# Changing an antibody Fv against a PB1 domain-containing protein from Heteroscleromorpha

Target sequence: MSLIVKASLYGNWGRPEPLETRRFSIDQEVATSFTYLTQKLAQVFSNLEADKIIVTYADADGDKVTISTDDELTEALSQFDGTIFRIAIKSKLIANYYA

Starting Fv, each chain numbered sequentially: VH: QVQLQQPGSELVRPGASVKLSCKASGYTDKFAVFHWVKQRPGQGLEWIGNIIRFRGRTNYNEKFKRKATLTVDTSSNTAYMELSSLTSEDSAVYFCTVIHKGYWGQGTSVTVSS VL: DVVMTQTPLSLPVSLGDQASISCRSSQSLVDDDGDNLLHWYLQKPGQSPKLLIYKASNRASGVPDRFSGSGSGTDFTLKISRVEAEDLGVYFCSQVLKLPYTFGGGTKLEIK

Backbone model:
Amino acid sequence: MSLIVKASLYGNWGRPEPLETRRFSIDQEVATSFTYLTQKLAQVFSNLEADKIIVTYADADGDKVTISTDDELTEALSQFDGTIFRIAIKSKLIANYYA
Amino acid sequence: QVQLQQPGSELVRPGASVKLSCKASGYTDKFAVFHWVKQRPGQGLEWIGNIIRFRGRTNYNEKFKRKATLTVDTSSNTAYMELSSLTSEDSAVYFCTVIHKGYWGQGTSVTVSS
Amino acid sequence: DVVMTQTPLSLPVSLGDQASISCRSSQSLVDDDGDNLLHWYLQKPGQSPKLLIYKASNRASGVPDRFSGSGSGTDFTLKISRVEAEDLGVYFCSQVLKLPYTFGGGTKLEIK
């Protein structure tokens, strides 16, 4: 069984539109591993380093909530509606995206 | 092939409780969301609530929050809805469904009879 | 709650006619991805609802291409280009954007 993830990469300043949006799948047995998620993101998006990726999601109240641990990822998935797991990402070191 | 298996009918007395089952076969998604929908004769469809298989989180329609209790047994892949303090207004067909996949059980007809 | 208003309540047609059913929501059904989170169902007597159209315009697996959905925002339409006897039943729209999910009141398609 696969978890379908839709990830949108944003720049670190002011643009409301994502730089890139990608859709991919993760094995459900590793879906709660934050390390696996960031490694997969680094494989999917060019010029990202797994340990430099900032991940957020929108919770049920519409608030942007940071995921940085397995526990925070598990909490996000516990309210997930079973369709597409939507996340926003940034790189801590995306200087090239700010030109 | 996916089936959501529900018992066909339940006959219960006013004031009692009933626990309805929905056994999913052929669908073992860890993040499955089971929804429950009420249909009375001559009335439309009403969403009761849902339960997320992963960690059992529930959401209820406020109209049913004091009426329905949703649970899930992950080992048998079975969702449950318990209806309490039954009245004639609870006589209806109750469907379980995985809405985003379009899977529906055949419904359980609950008759509350004095 | 999002109110779903469905018209007409009853739709008598002859076989081979086009049928058109309207569904209106009290607020926009557009999600963050630009998808319209409205589904159409057919319920035949004694059966459960059967998904016909998801996200306003996408036919579910096995649904004939004579069924089509259109619309966006708050106004949606289901069309059947050539009604067949097996299309008889009650049609429901449903919004799946905001809890509690809500349904239209239904349209009974019947042959005359």

All structures and effects on binding described here were computed rather than measured.

## Heavy-chain D29H, I52F and R57H

The first design made three heavy-chain changes. In CDR-H1, Asp29 had touched target Met1 and hydrogen-bonded to Gln28. In CDR-H2, Ile52 and Arg57 had both rested against target Gln79, and Arg57 had formed a salt bridge with Glu75.

Together, D29H, I52F and R57H gave a far worse predicted binder than the starting Fv, which remained the incumbent, the best design so far. The complex could not be modelled reliably, and no single change could be blamed.

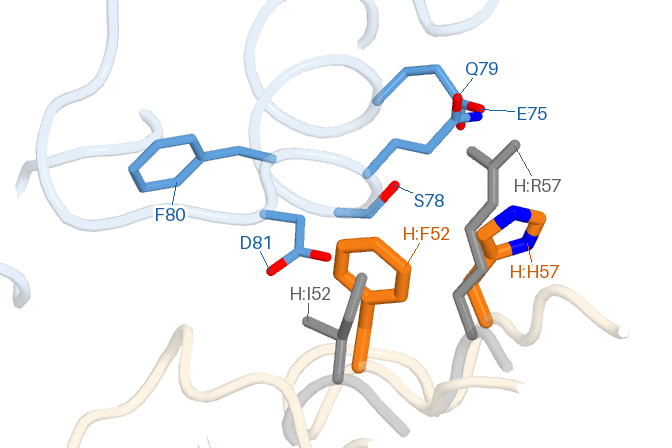
Heavy-chain I52F and R57H near target Glu75 and Ser78 to Asp81, with old side chains gray, new ones orange and target residues blue. The close-ups each come from a single predicted structure, whose polar contacts are dashed; only those that persist from model to model count as bonds in the text.

## Heavy-chain I52A

Heavy-chain Ile52, which lay against target Gln79, was shortened to alanine. Carrying I52A, the Fv was predicted to bind better and became the incumbent. Ala52 made no steady contact with the target, so the smaller side chain may have helped by giving the loop room to settle.

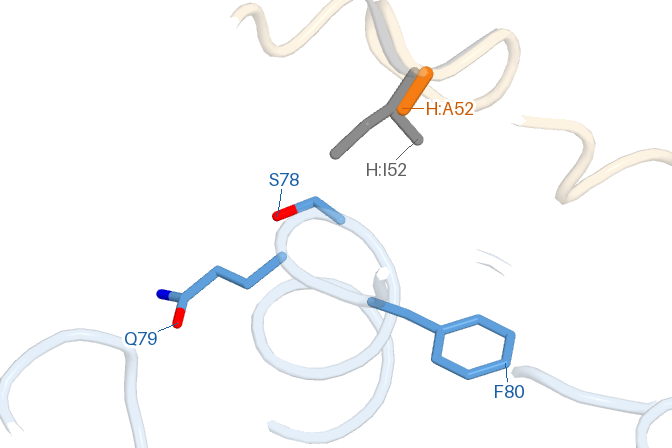
Heavy-chain I52A with target Ser78, Gln79 and Phe80.

## Heavy-chain R57V

In the new incumbent, heavy-chain Arg57 lay along target Gln79. The predicted outcome of R57V for engagement of the target was a large loss. Val57 touched target Ser78 instead, and heavy-chain His100 picked up target Asp81. A short, branched side chain probably could not replace arginine's reach and charge near this acidic helix.

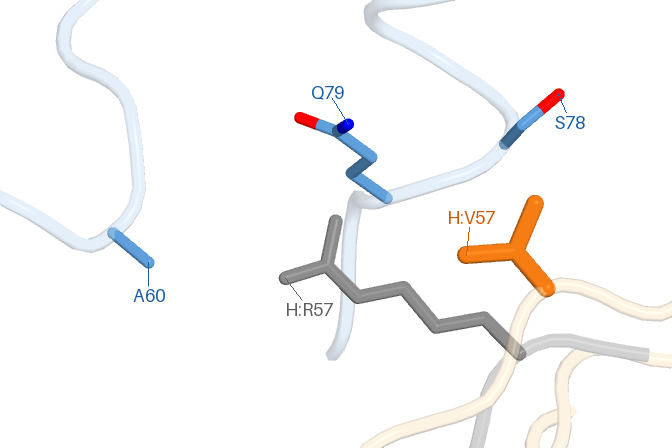
Heavy-chain R57V with target Ala60, Ser78 and Gln79.

## Heavy-chain D29S, F54L and H100Q

These changes spanned all three heavy-chain CDRs. Asp29 had touched target Met1, Phe54 had covered the target helix at Thr74, Leu77 and Ser78, and His100 had touched target Thr83.

The combination left the Fv a weaker predicted binder and was dropped. Ser29 and Leu54 kept their predecessors' partners, while Gln100 shifted to target Asp81 and Gly82, hydrogen-bonding to the Asp81 backbone. Heavy-chain Arg55 and Arg57 even gained salt bridges to target Asp71 and Glu75, respectively. The contacts did not explain the loss.

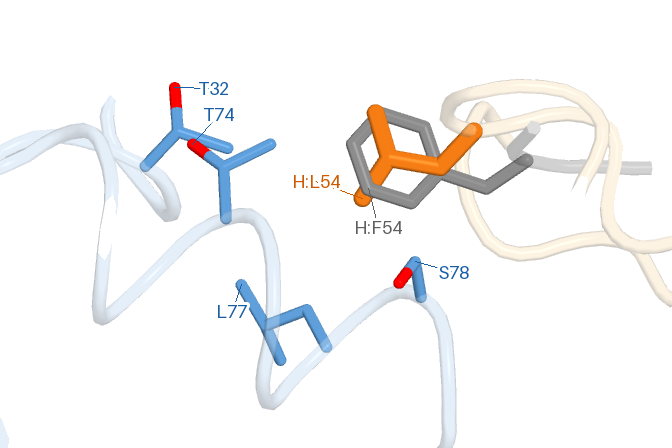
Heavy-chain F54L with target Thr32, Thr74, Leu77 and Ser78.

## Heavy-chain R55S

Heavy-chain Arg55, in CDR-H2, stretched across target Thr74 and Ser78. With R55S, predicted binding was greatly weakened relative to the incumbent, and no dependable model of the complex emerged. Serine probably offered too little surface to the helix and nothing to attract its acidic residues.

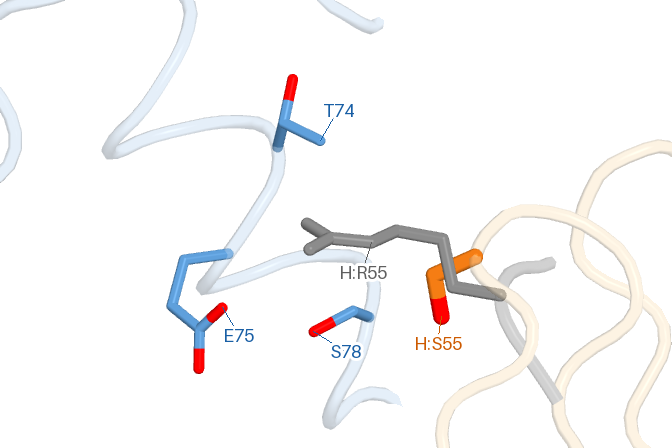
Heavy-chain R55S with target Thr74, Glu75 and Ser78.

## Heavy-chain V33K

Heavy-chain Val33, in CDR-H1, sat against target Asp81. Incorporating V33K was predicted to reduce affinity sharply. Lys33 hydrogen-bonded to the backbone of target Gln79 and Phe80 rather than pairing with Asp81, and heavy-chain His100 lost target Thr83. Despite some new contacts from CDR-H2, the long, charged side chain probably fitted poorly in a space suited to valine.

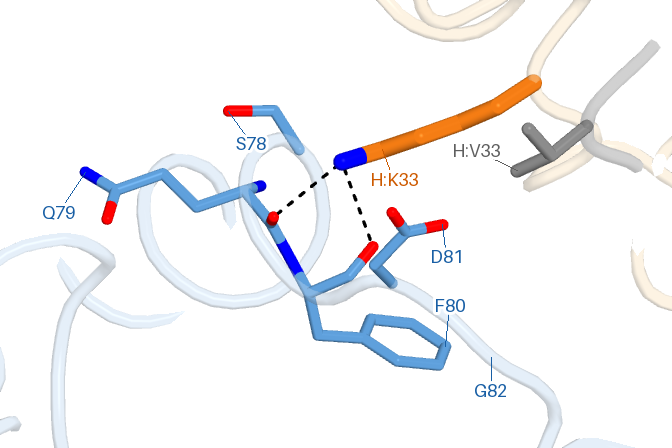
Heavy-chain V33K with target Ser78 to Gly82.

## Heavy-chain F54W

Heavy-chain Phe54, resting on target Thr74, Leu77 and Ser78, was enlarged to tryptophan. F54W made a far worse predicted binder. Trp54 kept those partners and added target Thr32, so lost contacts were not the explanation. The larger ring may have been too bulky to sit comfortably.

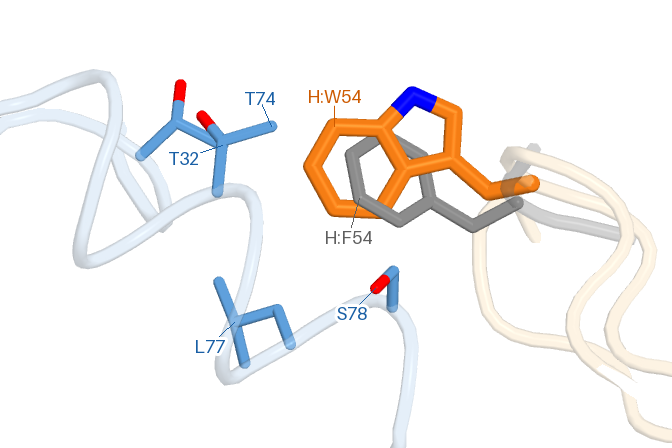
Heavy-chain F54W with target Thr32, Thr74, Leu77 and Ser78.

## Heavy-chain F54K

The same phenylalanine on the target helix was next replaced by lysine. Carrying F54K, the Fv was predicted to bind worse than the incumbent. Lys54 still touched target Thr74 and Ser78 but no longer Leu77, suggesting that hydrophobic cover of this leucine mattered. Other heavy-chain contacts shifted too: Lys30 gained a salt bridge to target Glu29, while Phe31 exchanged target Phe80 for Thr32.

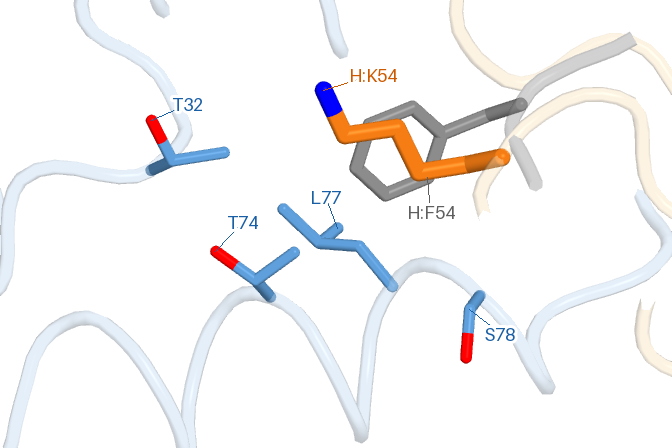
Heavy-chain F54K with target Thr32, Thr74, Leu77 and Ser78.

## Heavy-chain K30R

Heavy-chain Lys30, in CDR-H1, hydrogen-bonded through its backbone to target Gln28. The predicted outcome of K30R was essentially no change, so lysine stayed. Arg30 kept that bond, lay against Gln28 and also bonded to its backbone. The additions seemed worth little, perhaps because the key bond did not depend on the side chain.

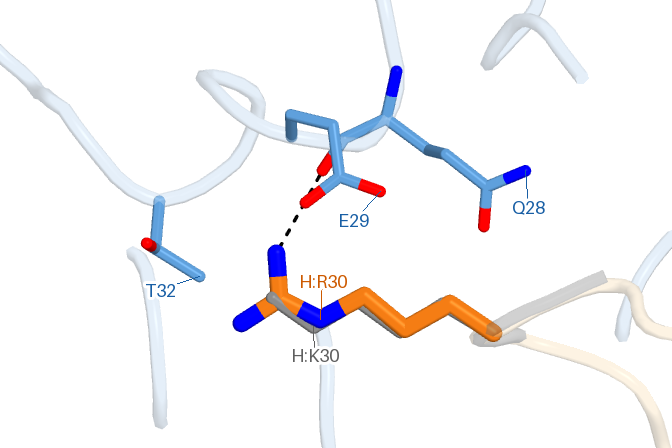
Heavy-chain K30R with target Gln28, Glu29 and Thr32.

## Light-chain D33W

Light-chain Asp33, in CDR-L1, formed salt bridges with target Lys6 and Arg86. D33W left the Fv a stronger predicted binder, and this design became the incumbent.

Trp33 lay against target Arg86, Ile87 and Ala88. In the heavy chain, His35 and Asn50 gained hydrogen bonds to target Asp81 and Arg57 paired with Glu75, although His100 lost Thr83. Exposed salt bridges often contribute little because water competes for the charges, so a broad ring on the target strand may have been worth more. The shifted heavy-chain contacts could also have contributed.

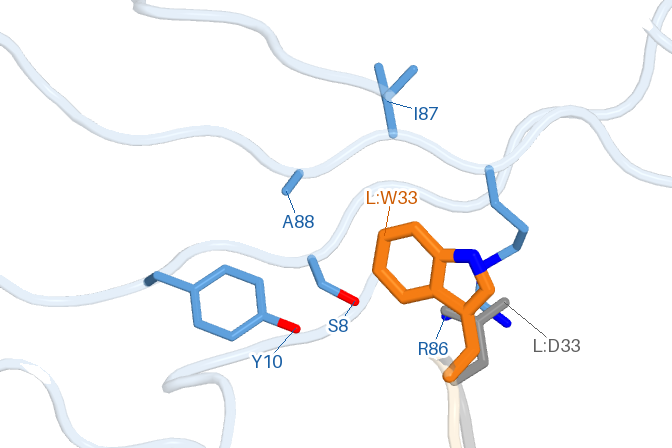
Light-chain D33W with target Ser8, Tyr10 and Arg86 to Ala88, the old binder laid onto the new pose.

## Heavy-chain D29N

Heavy-chain Asp29 touched target Met1 and hydrogen-bonded to Gln28. With D29N, predicted binding fell far below the incumbent's. Asn29 only grazed those residues, and heavy-chain His35, Asn50 and His100 lost hydrogen bonds to target Asp81. A looser hold at position 29 may have let the whole interface shift.

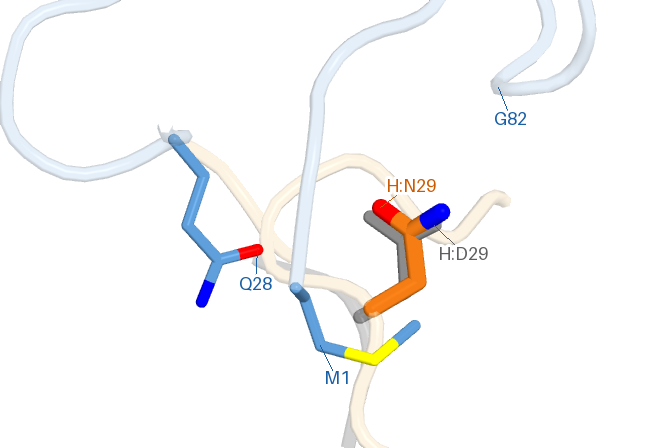
Heavy-chain D29N with target Met1, Gln28 and Gly82.

## Heavy-chain F31H

Heavy-chain Phe31, in CDR-H1, nestled among target Leu3, Gln28, Ala31, Leu77 and Phe80. Incorporating F31H was predicted to cut affinity severely, and the Fv could no longer be placed with confidence. Histidine's smaller, polar ring probably suited this largely hydrophobic site poorly.

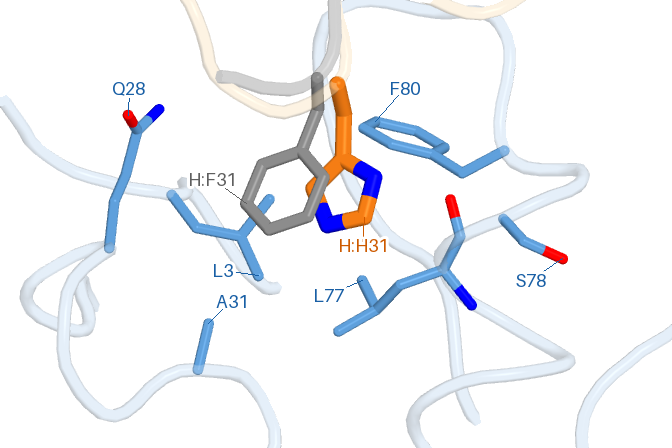
Heavy-chain F31H with target Leu3, Gln28, Ala31, Leu77, Ser78 and Phe80, the variant laid onto the earlier design's pose.

## Heavy-chain D29F and F54L with light-chain V96T

Heavy-chain Asp29 contacted target Met1 and Gln28, and heavy-chain Phe54 now covered target Thr32, Thr74, Leu77 and Ser78. Light-chain Val96, in CDR-L3, had no lasting target contact. D29F, F54L and V96T together gave a better predicted binder, and all were carried into the new incumbent.

Phe29 spread over target Met1, Ser2, Leu3 and Gln28, Leu54 kept the helix contacts but not Thr32, and Thr96 still made no steady contact. Heavy-chain Tyr27 gained target Met1 and Arg55 paired with Asp71, while light-chain Trp33 lost target Ile87 and Ala88. Fuller burial of the target's N-terminus was a plausible reason for the gain, but none of these changes was tested alone.

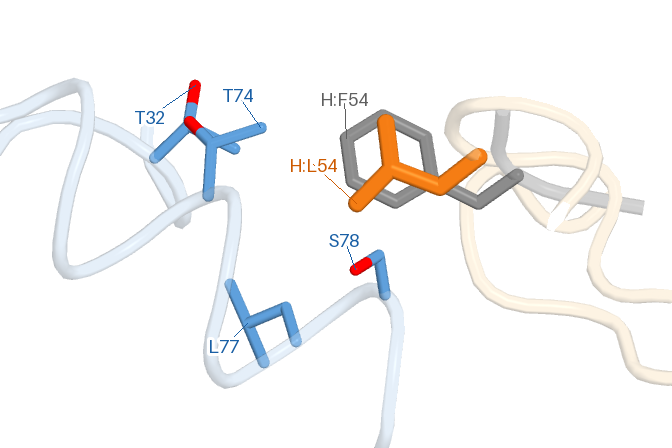
Heavy-chain F54L with target Thr32, Thr74, Leu77 and Ser78.

## Heavy-chain H100Q

Heavy-chain His100, in CDR-H3, touched target Asp81 and Gly82 and hydrogen-bonded to both the backbone and side chain of Asp81. Carrying H100Q, the Fv was predicted to bind worse than the incumbent. Gln100 kept everything except the bond to the Asp81 side chain, whose loss was the likely cost.

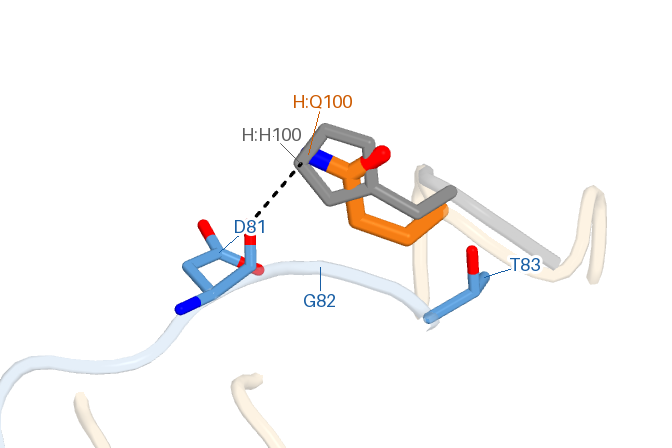
Heavy-chain H100Q with target Asp81, Gly82 and Thr83.

## Heavy-chain K101R

Heavy-chain Lys101, also in CDR-H3, only brushed target Thr83. K101R made no appreciable difference to predicted engagement and was not kept. Arg101 settled against Thr83, but this peripheral contact apparently added little.

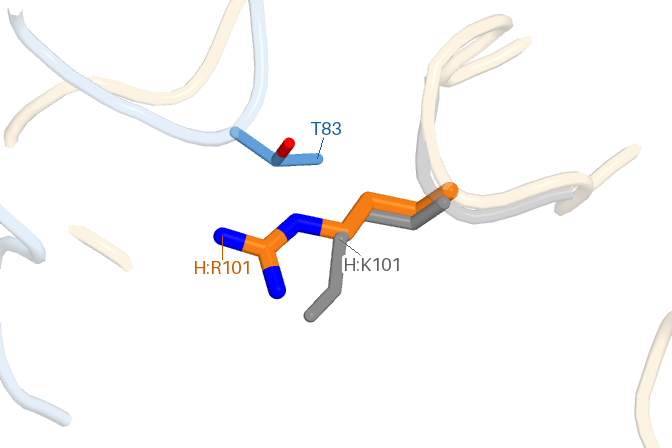
Heavy-chain K101R with target Thr83.

## Heavy-chain Y27L

Heavy-chain Tyr27, in CDR-H1, leaned on target Met1. Y27L left the Fv a much weaker predicted binder. Leu27 made no steady contact, heavy-chain Phe29 lost target Ser2 and Gln28, and heavy-chain Phe31 lost target Leu3. The tyrosine therefore seemed to brace the loop as well as touch the target.

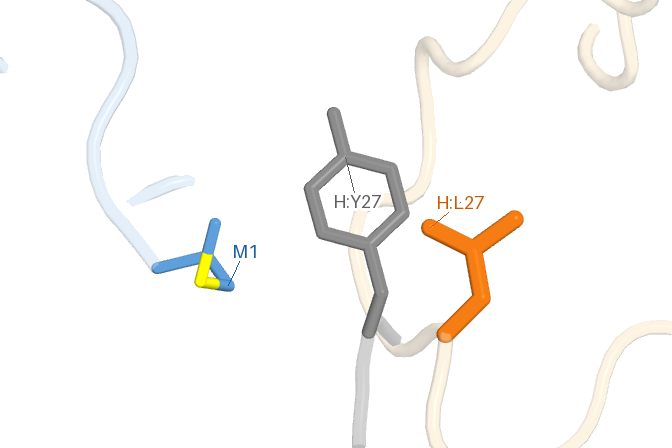
Heavy-chain Y27L with target Met1.

## Heavy-chain K30R and R55K with light-chain D35R

Heavy-chain Lys30 contacted target Gln28, and heavy-chain Arg55 lay over target Thr74 and Ser78 while pairing with Asp71 and Glu75. Light-chain Asp35, in CDR-L1, formed a salt bridge with target Arg86. With K30R, R55K and D35R, predicted binding was greatly weakened relative to the incumbent.

Arg30 again added a bond to the Gln28 backbone, Lys55 kept Glu75 but lost Asp71, and Arg35 brought a positive charge close to Arg86. Since K30R alone had been neutral earlier, the lost salt bridges and new repulsion were the likelier causes, though their shares could not be separated.

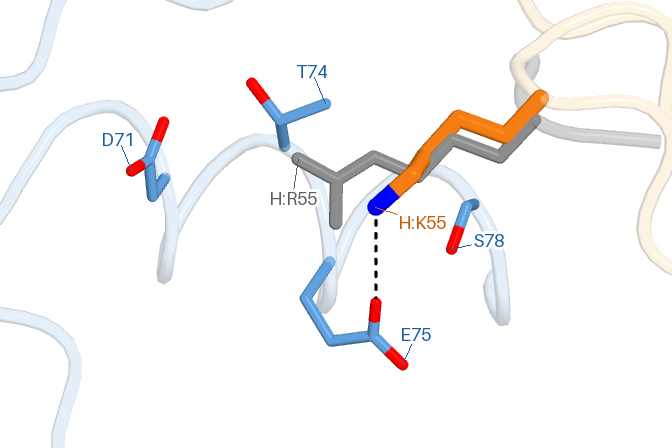
Heavy-chain R55K with target Asp71, Thr74, Glu75 and Ser78.

## Heavy-chain F31E

Heavy-chain Phe31 now sat among target Leu3, Gln28, Ala31, Thr32 and Leu77. Incorporating F31E was predicted to reduce affinity greatly, and no reliable binding arrangement was found. Burying a carboxylate among leucines is costly, and the result agreed with F31H in suggesting a need for a nonpolar side chain.

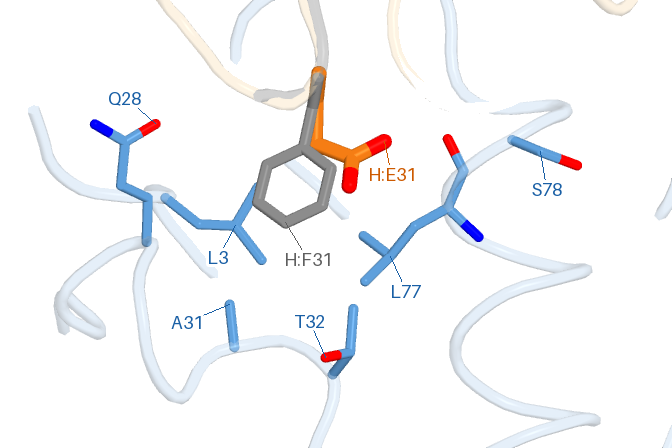
Heavy-chain F31E with target Leu3, Gln28, Ala31, Thr32, Leu77 and Ser78, the variant laid onto the earlier design's pose.

## What the target wants from a binder

The best design carried heavy-chain D29F, I52A and F54L and light-chain D33W and V96T. It was predicted to bind far better than the starting Fv, with a confidently modelled interface.

Final sequence: VH: QVQLQQPGSELVRPGASVKLSCKASGYTFKFAVFHWVKQRPGQGLEWIGNIARLRGRTNYNEKFKRKATLTVDTSSNTAYMELSSLTSEDSAVYFCTVIHKGYWGQGTSVTVSS VL: DVVMTQTPLSLPVSLGDQASISCRSSQSLVDDWGDNLLHWYLQKPGQSPKLLIYKASNRASGVPDRFSGSGSGTDFTLKISRVEAEDLGVYFCSQTLKLPYTFGGGTKLEIK

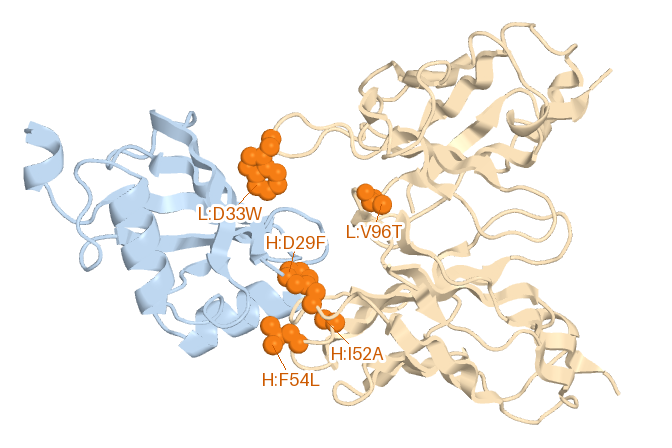
The whole final complex, with the target pale blue, the binder pale orange and side chains that differ from the start shown as orange spheres.

The predictions favored an aromatic CDR-H1, with heavy-chain Phe31 between target Leu3 and Leu77, and Tyr27 and Phe29 over the target's N-terminus, though Phe29 was only tested alongside other changes. Along the target helix, they favored a small residue at heavy-chain position 52, leucine or phenylalanine at 54, and arginines at 55 and 57 facing target Asp71 and Glu75.

Target Asp81 was held by heavy-chain Val33 and by hydrogen bonds from heavy-chain His35, Asn50 and His100 and light-chain Tyr101; of these, Val33 and His100 were tested, and both outperformed their replacements. Beside target Arg86, the predictions favored light-chain Trp33, with Asp35 supplying the opposite charge.

They disfavored polar residues at heavy-chain position 31, leucine at 27, asparagine at 29, lysine at 33, tryptophan or lysine at 54, short side chains at 55 and 57, and probably a positive charge near target Arg86.